# Point mutations in a minibinder against an SGNH/GDSL hydrolase family protein

Target, an SGNH/GDSL hydrolase family protein (possibly one domain of it): MPSTLTEATDPWCLRPGEAADLLGGHPWHRFVVLGDSVAEGLCEPTPGYPDVQWADRIAAELRVVRPELAYLNLGRRGLRAHEVRATQLDDALAFAPDLALVVCGGNDAFRTGFDPDAVDAELTAMVTALRDAGADVITVGMFDVSYSPAVPDTLRAGLGERMRRLSRHTRAVAEHLGTLHVHLTEHPLVADPSLYSGDGRHGSARSDAVATAETLRVLAARAMPDPPLERPRRPDLPVPP

Starting minibinder, 76 residues: MLNAEETKEGLKVVLRIVKDSGEDDVFELYSILAKESNKVSEKHGGIDEEEYEKAVDVFRAYIFDNDLEELNSYMS

The site on the target combines a nonpolar surface, formed by F110, P152, L155 and L159, with the arginines R80, R111, R162 and R201. In the starting design, the binder's loop residues D24 and D25 form salt bridges with target R111 and R201, respectively. Binder helix 2 contributes V26, F27, E28 and Y30, and helix 3 contributes R60, I63 and F64.

All structures and outcomes here are computed predictions of the interface, not measurements. Each step mutates the baseline, the best design so far, and is compared with it.

## Step 1: F64Y

If F64Y is made, binding to the target is predicted to be far poorer. F64, in binder helix 3, lies against target L155, G158, L159 and R162, and its backbone forms a hydrogen bond with R162. Tyrosine loses that bond and the L159 contact. The added hydroxyl is probably hard to accommodate against this largely nonpolar patch and shifts the ring. F64 is retained.

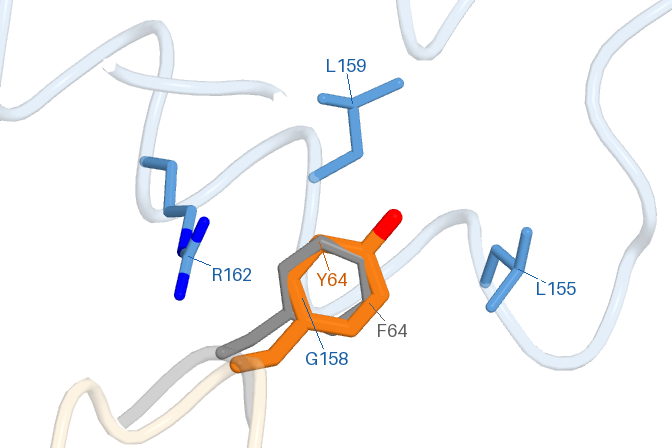
F64Y near target L155, G158, L159 and R162, with the old side chain in gray, the new one in orange and target residues in blue. Each close-up shows one of several predicted models, with close polar atoms joined by dashes; the discussion ignores those that don't recur across predictions.

## Step 2: D24Q

With D24Q introduced, the predicted affinity holds about steady. The binder's loop aspartate forms a salt bridge with target R111 and a backbone-to-backbone hydrogen bond with T112. Glutamine keeps the backbone bond and, in place of the salt bridge, rests against R111 and hydrogen-bonds to it. A neutral polar partner thus appears to serve this arginine about as well as an acid. The baseline keeps D24.

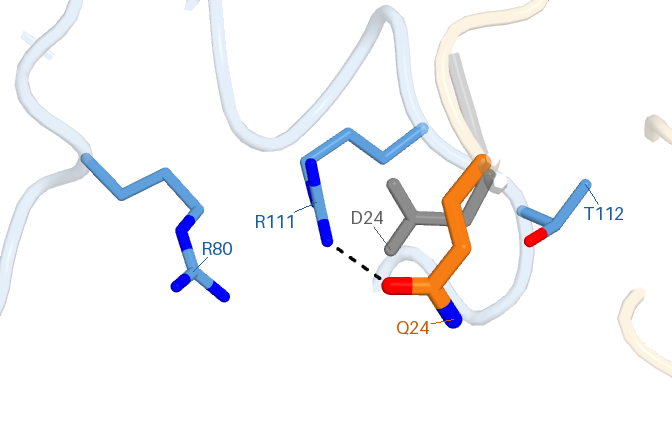
D24Q near target R80, R111 and T112.

## Step 3: L29I and F64Y

The variant carrying L29I and F64Y is predicted to bind far more weakly than the baseline. Position 29, in binder helix 2, only grazes target T112 as either leucine or isoleucine. Y64 contacts target L155 and G158 but loses L159 and R162, while binder D24 gains contact with target R111. F64Y alone gives a large predicted loss and could account for this one, so little can be concluded about L29I. Neither mutation is kept.

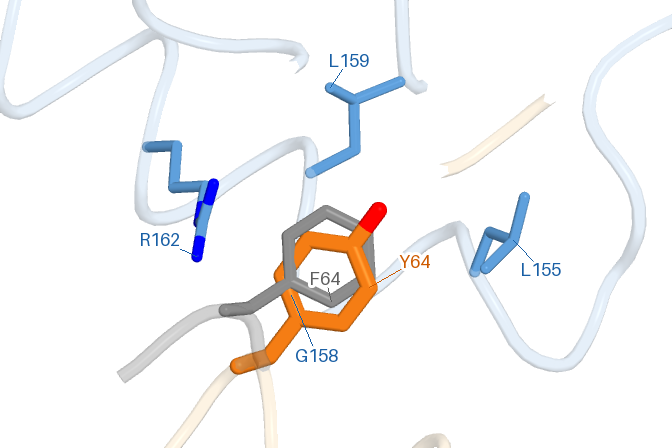
F64Y near target L155, G158, L159 and R162.

## Step 4: F27L

The F27L form of the binder is predicted to grip the target more tightly. F27, in helix 2, contacts target F110, L155, L159 and R201. Leucine keeps F110 and R201 but exchanges the two leucines for P152 and G200. The smaller, branched side chain may fit between these target loops more comfortably than a rigid ring does, while remaining hydrophobic. F27L enters the baseline.

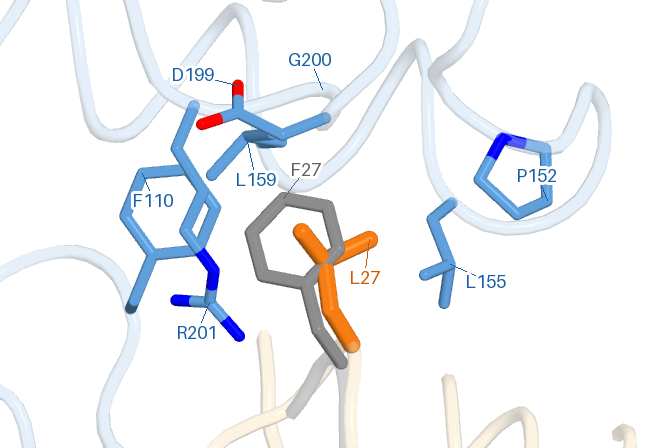
F27L among target F110, P152, L155, L159, G200 and R201.

## Step 5: Y30H

Predicted binding improves after Y30H. Both tyrosine and histidine at this helix 2 position lie against target P152 and L155. The differences appear elsewhere, as binder V26 gains contact with target T112 and binder R60 with target T154. A smaller ring may let the neighboring residues settle closer, although the contacts at position 30 do not themselves explain the gain. Y30H joins F27L in the baseline.

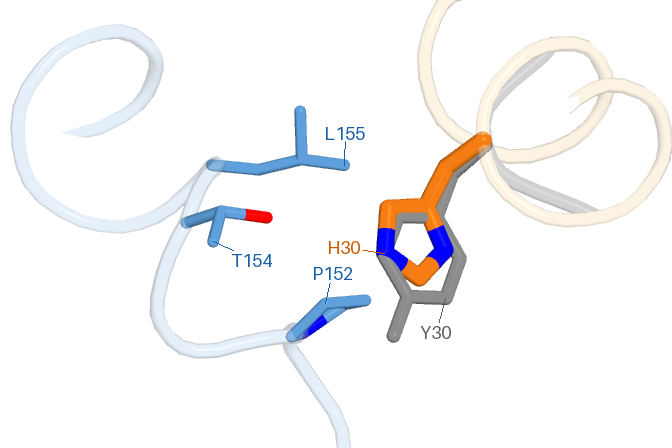
Y30H near target P152, T154 and L155.

## Step 6: M75I

According to the model, M75I likely diminishes binding. Position 75, in binder helix 4, makes no persistent contact with the target as either residue, and the one change is a new contact between binder L68 and target T112. The contacts do not explain the loss. An indirect effect is possible, since a β-branched isoleucine could alter how the binder's helices fit together. M75 stays.

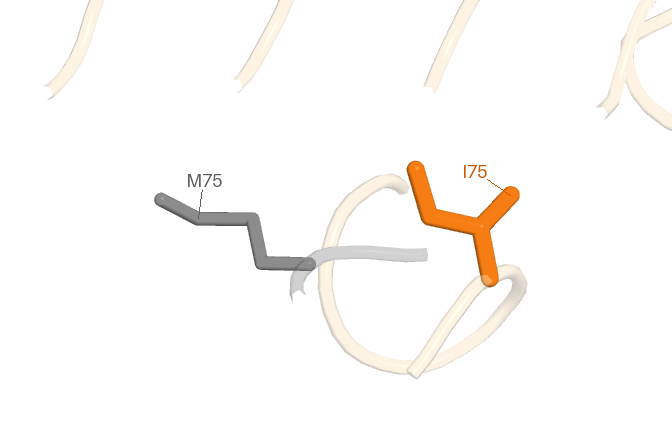
M75I with the old binder laid onto the new pose and no target residue close enough to be drawn.

## Step 7: D24R

If D24R is made, binding is expected to be poorer. In the current baseline, binder D24 forms salt bridges with both R80 and R111 of the target. Arginine gives these up and places a positive charge beside R111, though it keeps the backbone bond to T112 and adds further hydrogen bonds to that residue. Binder V26 also loses contact with target T112, and binder L27 with target P152. Because neutral glutamine is tolerated here, repulsion is a likelier cause than the missing negative charge alone. D24 is retained.

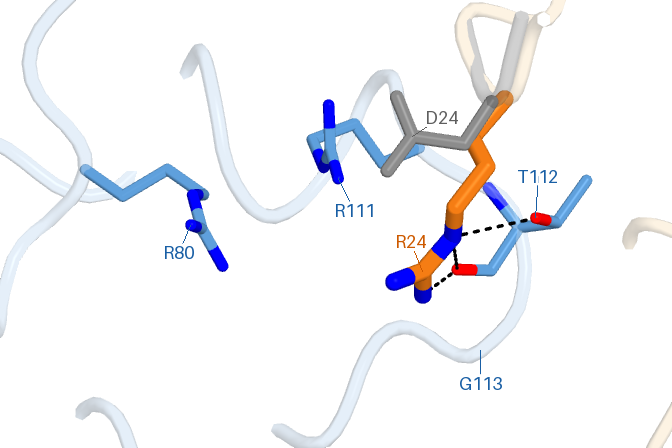
D24R near target R80, R111, T112 and G113.

## Step 8: D25H

With D25H introduced, the predicted affinity falls sharply. D25 sits in the binder loop just before helix 2 and forms a salt bridge with target R201. The histidine variant cannot be placed reliably on the target, so its contacts are unknown. A bulkier, mostly neutral ring is presumably a poor substitute for a short carboxylate beside an arginine. The mutation is not kept.

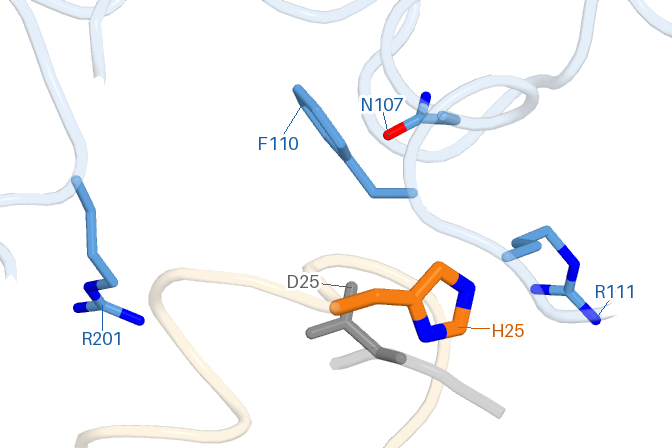
D25H near target N107, F110, R111 and R201.

## Step 9: L27M and F64V

For the variant with L27M and F64V, computed binding is far weaker than that of the baseline. Methionine at binder position 27 keeps target F110, P152 and R201 but loses G200. Valine at position 64 reaches only G158, giving up target L155, L159 and R162. Binder D24 and L68 gain contacts with target R111 and T112, respectively, and binder D25 gains a salt bridge with R111. Leaving the hydrophobic patch uncovered at position 64 is a plausible cause, but neither mutation is tested alone. Both are dropped.

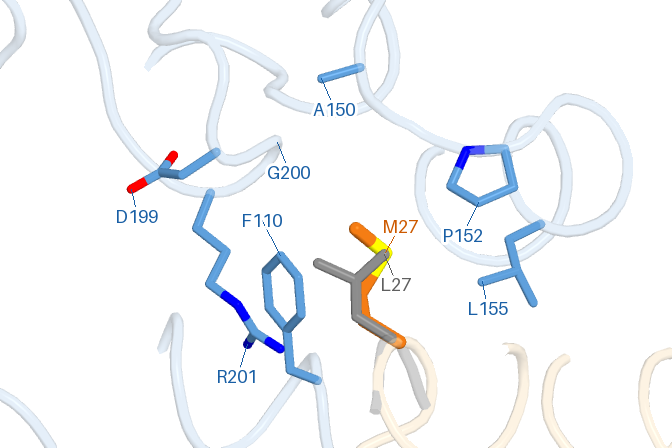
L27M among target F110, P152, L155, G200 and R201.

## Step 10: D25P

The D25P form of the binder is predicted to hold the target far less tightly. Proline removes the carboxylate that pairs with target R201 and restricts the binder's backbone at the entry to helix 2. Either change could matter, but the modelled complex is too uncertain to separate them. D25 remains.

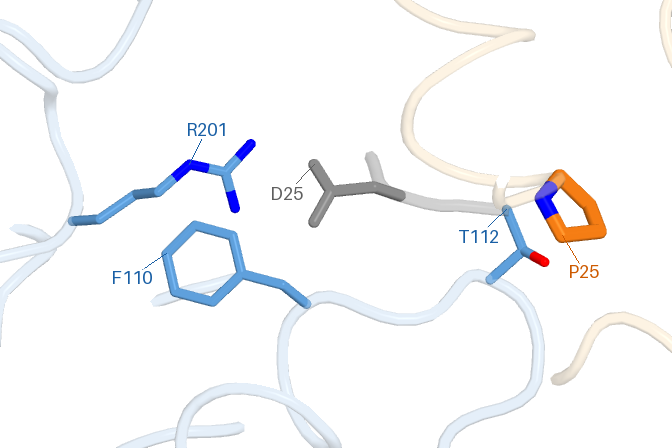
D25P laid onto the earlier design's pose, near target F110, T112 and R201.

## Step 11: D25Y

After D25Y, predicted binding is greatly reduced. The binder's salt bridge from position 25 to target R201 is unavailable to tyrosine, and again no dependable arrangement of the complex emerges. An aromatic ring can in principle stack against arginine, but nothing here suggests that it replaces the short acid. The baseline is unchanged.

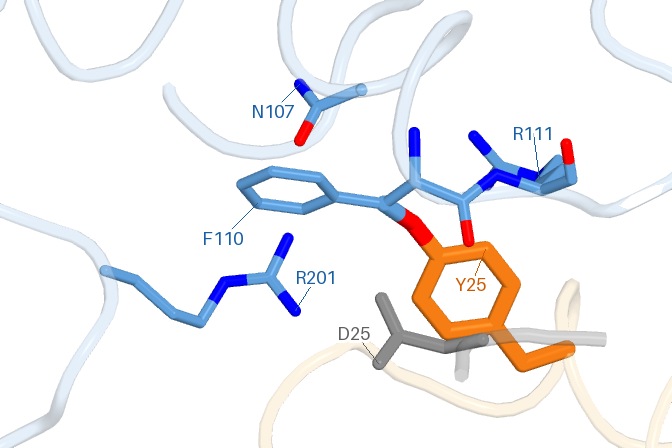
D25Y near target N107, F110, R111 and R201.

## Step 12: D25E

The model indicates that D25E greatly diminishes binding. Glutamate preserves the charge with which binder D25 engages target R201 and adds only a methylene group, yet the binder's placement again becomes uncertain. Charge alone therefore seems insufficient. Taken together, the substitutions suggest a need for aspartate's particular geometry, either to meet R201 or to shape the turn into helix 2, a role aspartate often plays. D25 is kept.

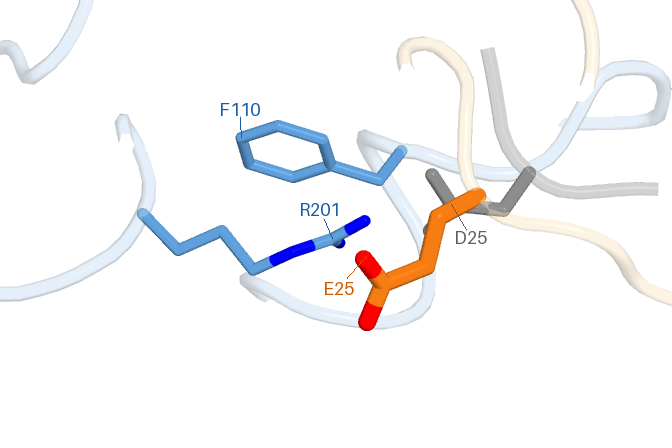
D25E laid onto the earlier design's pose, near target F110 and R201.

## Step 13: L29Y

If L29Y is made, binding is likely to be far poorer in the model. Binder L29 only brushes target T112, whereas tyrosine presses against it. Binder N66 gains contact with target G113 and hydrogen bonds to the backbone of G113 and F114, but binder V26 loses its contact with T112. The large ring may shift the binder on this target loop, in which case the new contacts reflect displacement more than a better fit. L29 is retained.

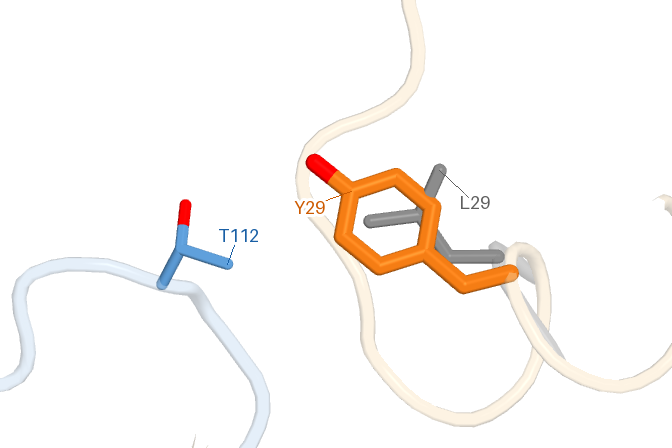
L29Y beside target T112.

## Step 14: V26I and E70F

With V26I and E70F introduced, the predicted affinity rises. At the start of binder helix 2, V26 contacts target F110, T112 and L159 and forms a backbone-to-backbone hydrogen bond with F110. Isoleucine keeps both interactions with F110 and exchanges T112 and L159 for R111. Position 70, in helix 4, has no lasting target contact before or after.

Elsewhere, binder D24 gains contact with target R111, binder H30 and F59 both reach target T154, and binder R60 loses target L155. The longer side chain at 26 may reseat the interface, or F70 may act through the binder's fold, and the two cannot be separated. Both mutations enter the baseline.

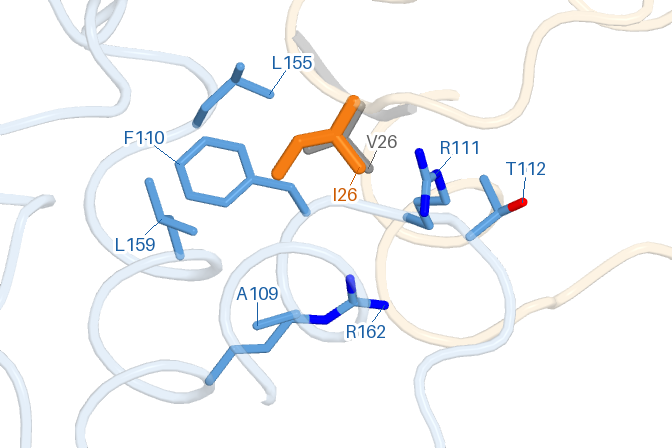
V26I among target A109, F110, R111, T112, L155, L159 and R162.

## Step 15: I63L

The I63L variant is predicted to bind on par with the baseline. Both isomers, in binder helix 3, contact target T112 and form a backbone hydrogen bond with R162. Binder I26 gains contact with target L159, while binder F64 loses its backbone bond to R162. The position appears tolerant of either branching pattern, and the baseline keeps I63.

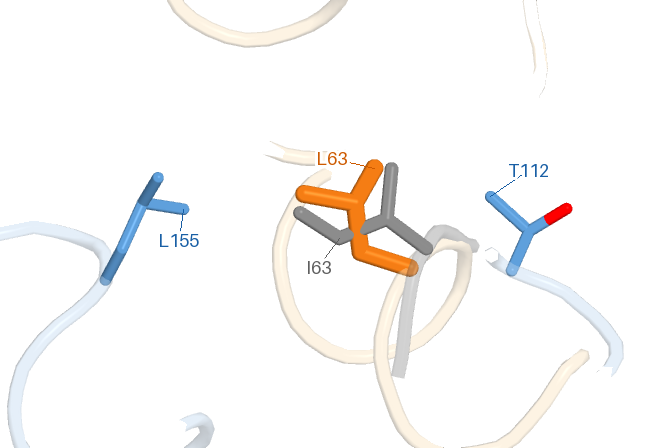
I63L near target T112 and L155.

## Final design

The best design carries V26I, F27L, Y30H and E70F. It is predicted to bind far better than the starting design, and its interface is modelled with confidence.

Final sequence: MLNAEETKEGLKVVLRIVKDSGEDDILELHSILAKESNKVSEKHGGIDEEEYEKAVDVFRAYIFDNDLEFLNSYMS

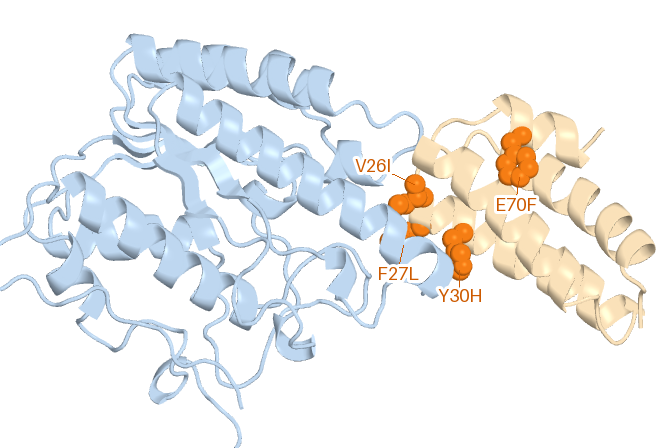
The whole final complex, with the target in pale blue, the binder in pale orange and the side chains that differ from the start as orange spheres.

## What the target wants from a binder

The predictions favor acidic residues facing the target's arginines. Binder D25, paired with target R201, is the least tolerant position tested, as histidine, proline, tyrosine and even glutamate all bring large predicted losses. Binder E28 also pairs with R201 but is untested. Position 24, near target R80 and R111, accepts aspartate or glutamine, while arginine is disfavored.

On the nonpolar surface, fit appears to matter more than size. The predictions favor phenylalanine at binder position 64 over target L155, G158 and L159, leucine at 27 beside target F110 and P152, and histidine at 30 against P152 and L155. Position 63 takes isoleucine or leucine. Isoleucine at 26 keeps the backbone bond to target F110, but is supported only together with E70F.

The changes to avoid are replacing D25, a positive charge at 24, tyrosine at 29 or 64, isoleucine at 75, and the combination of L27M with F64V. Added contacts alone are a poor guide, since several variants gain them and are still predicted to bind more weakly.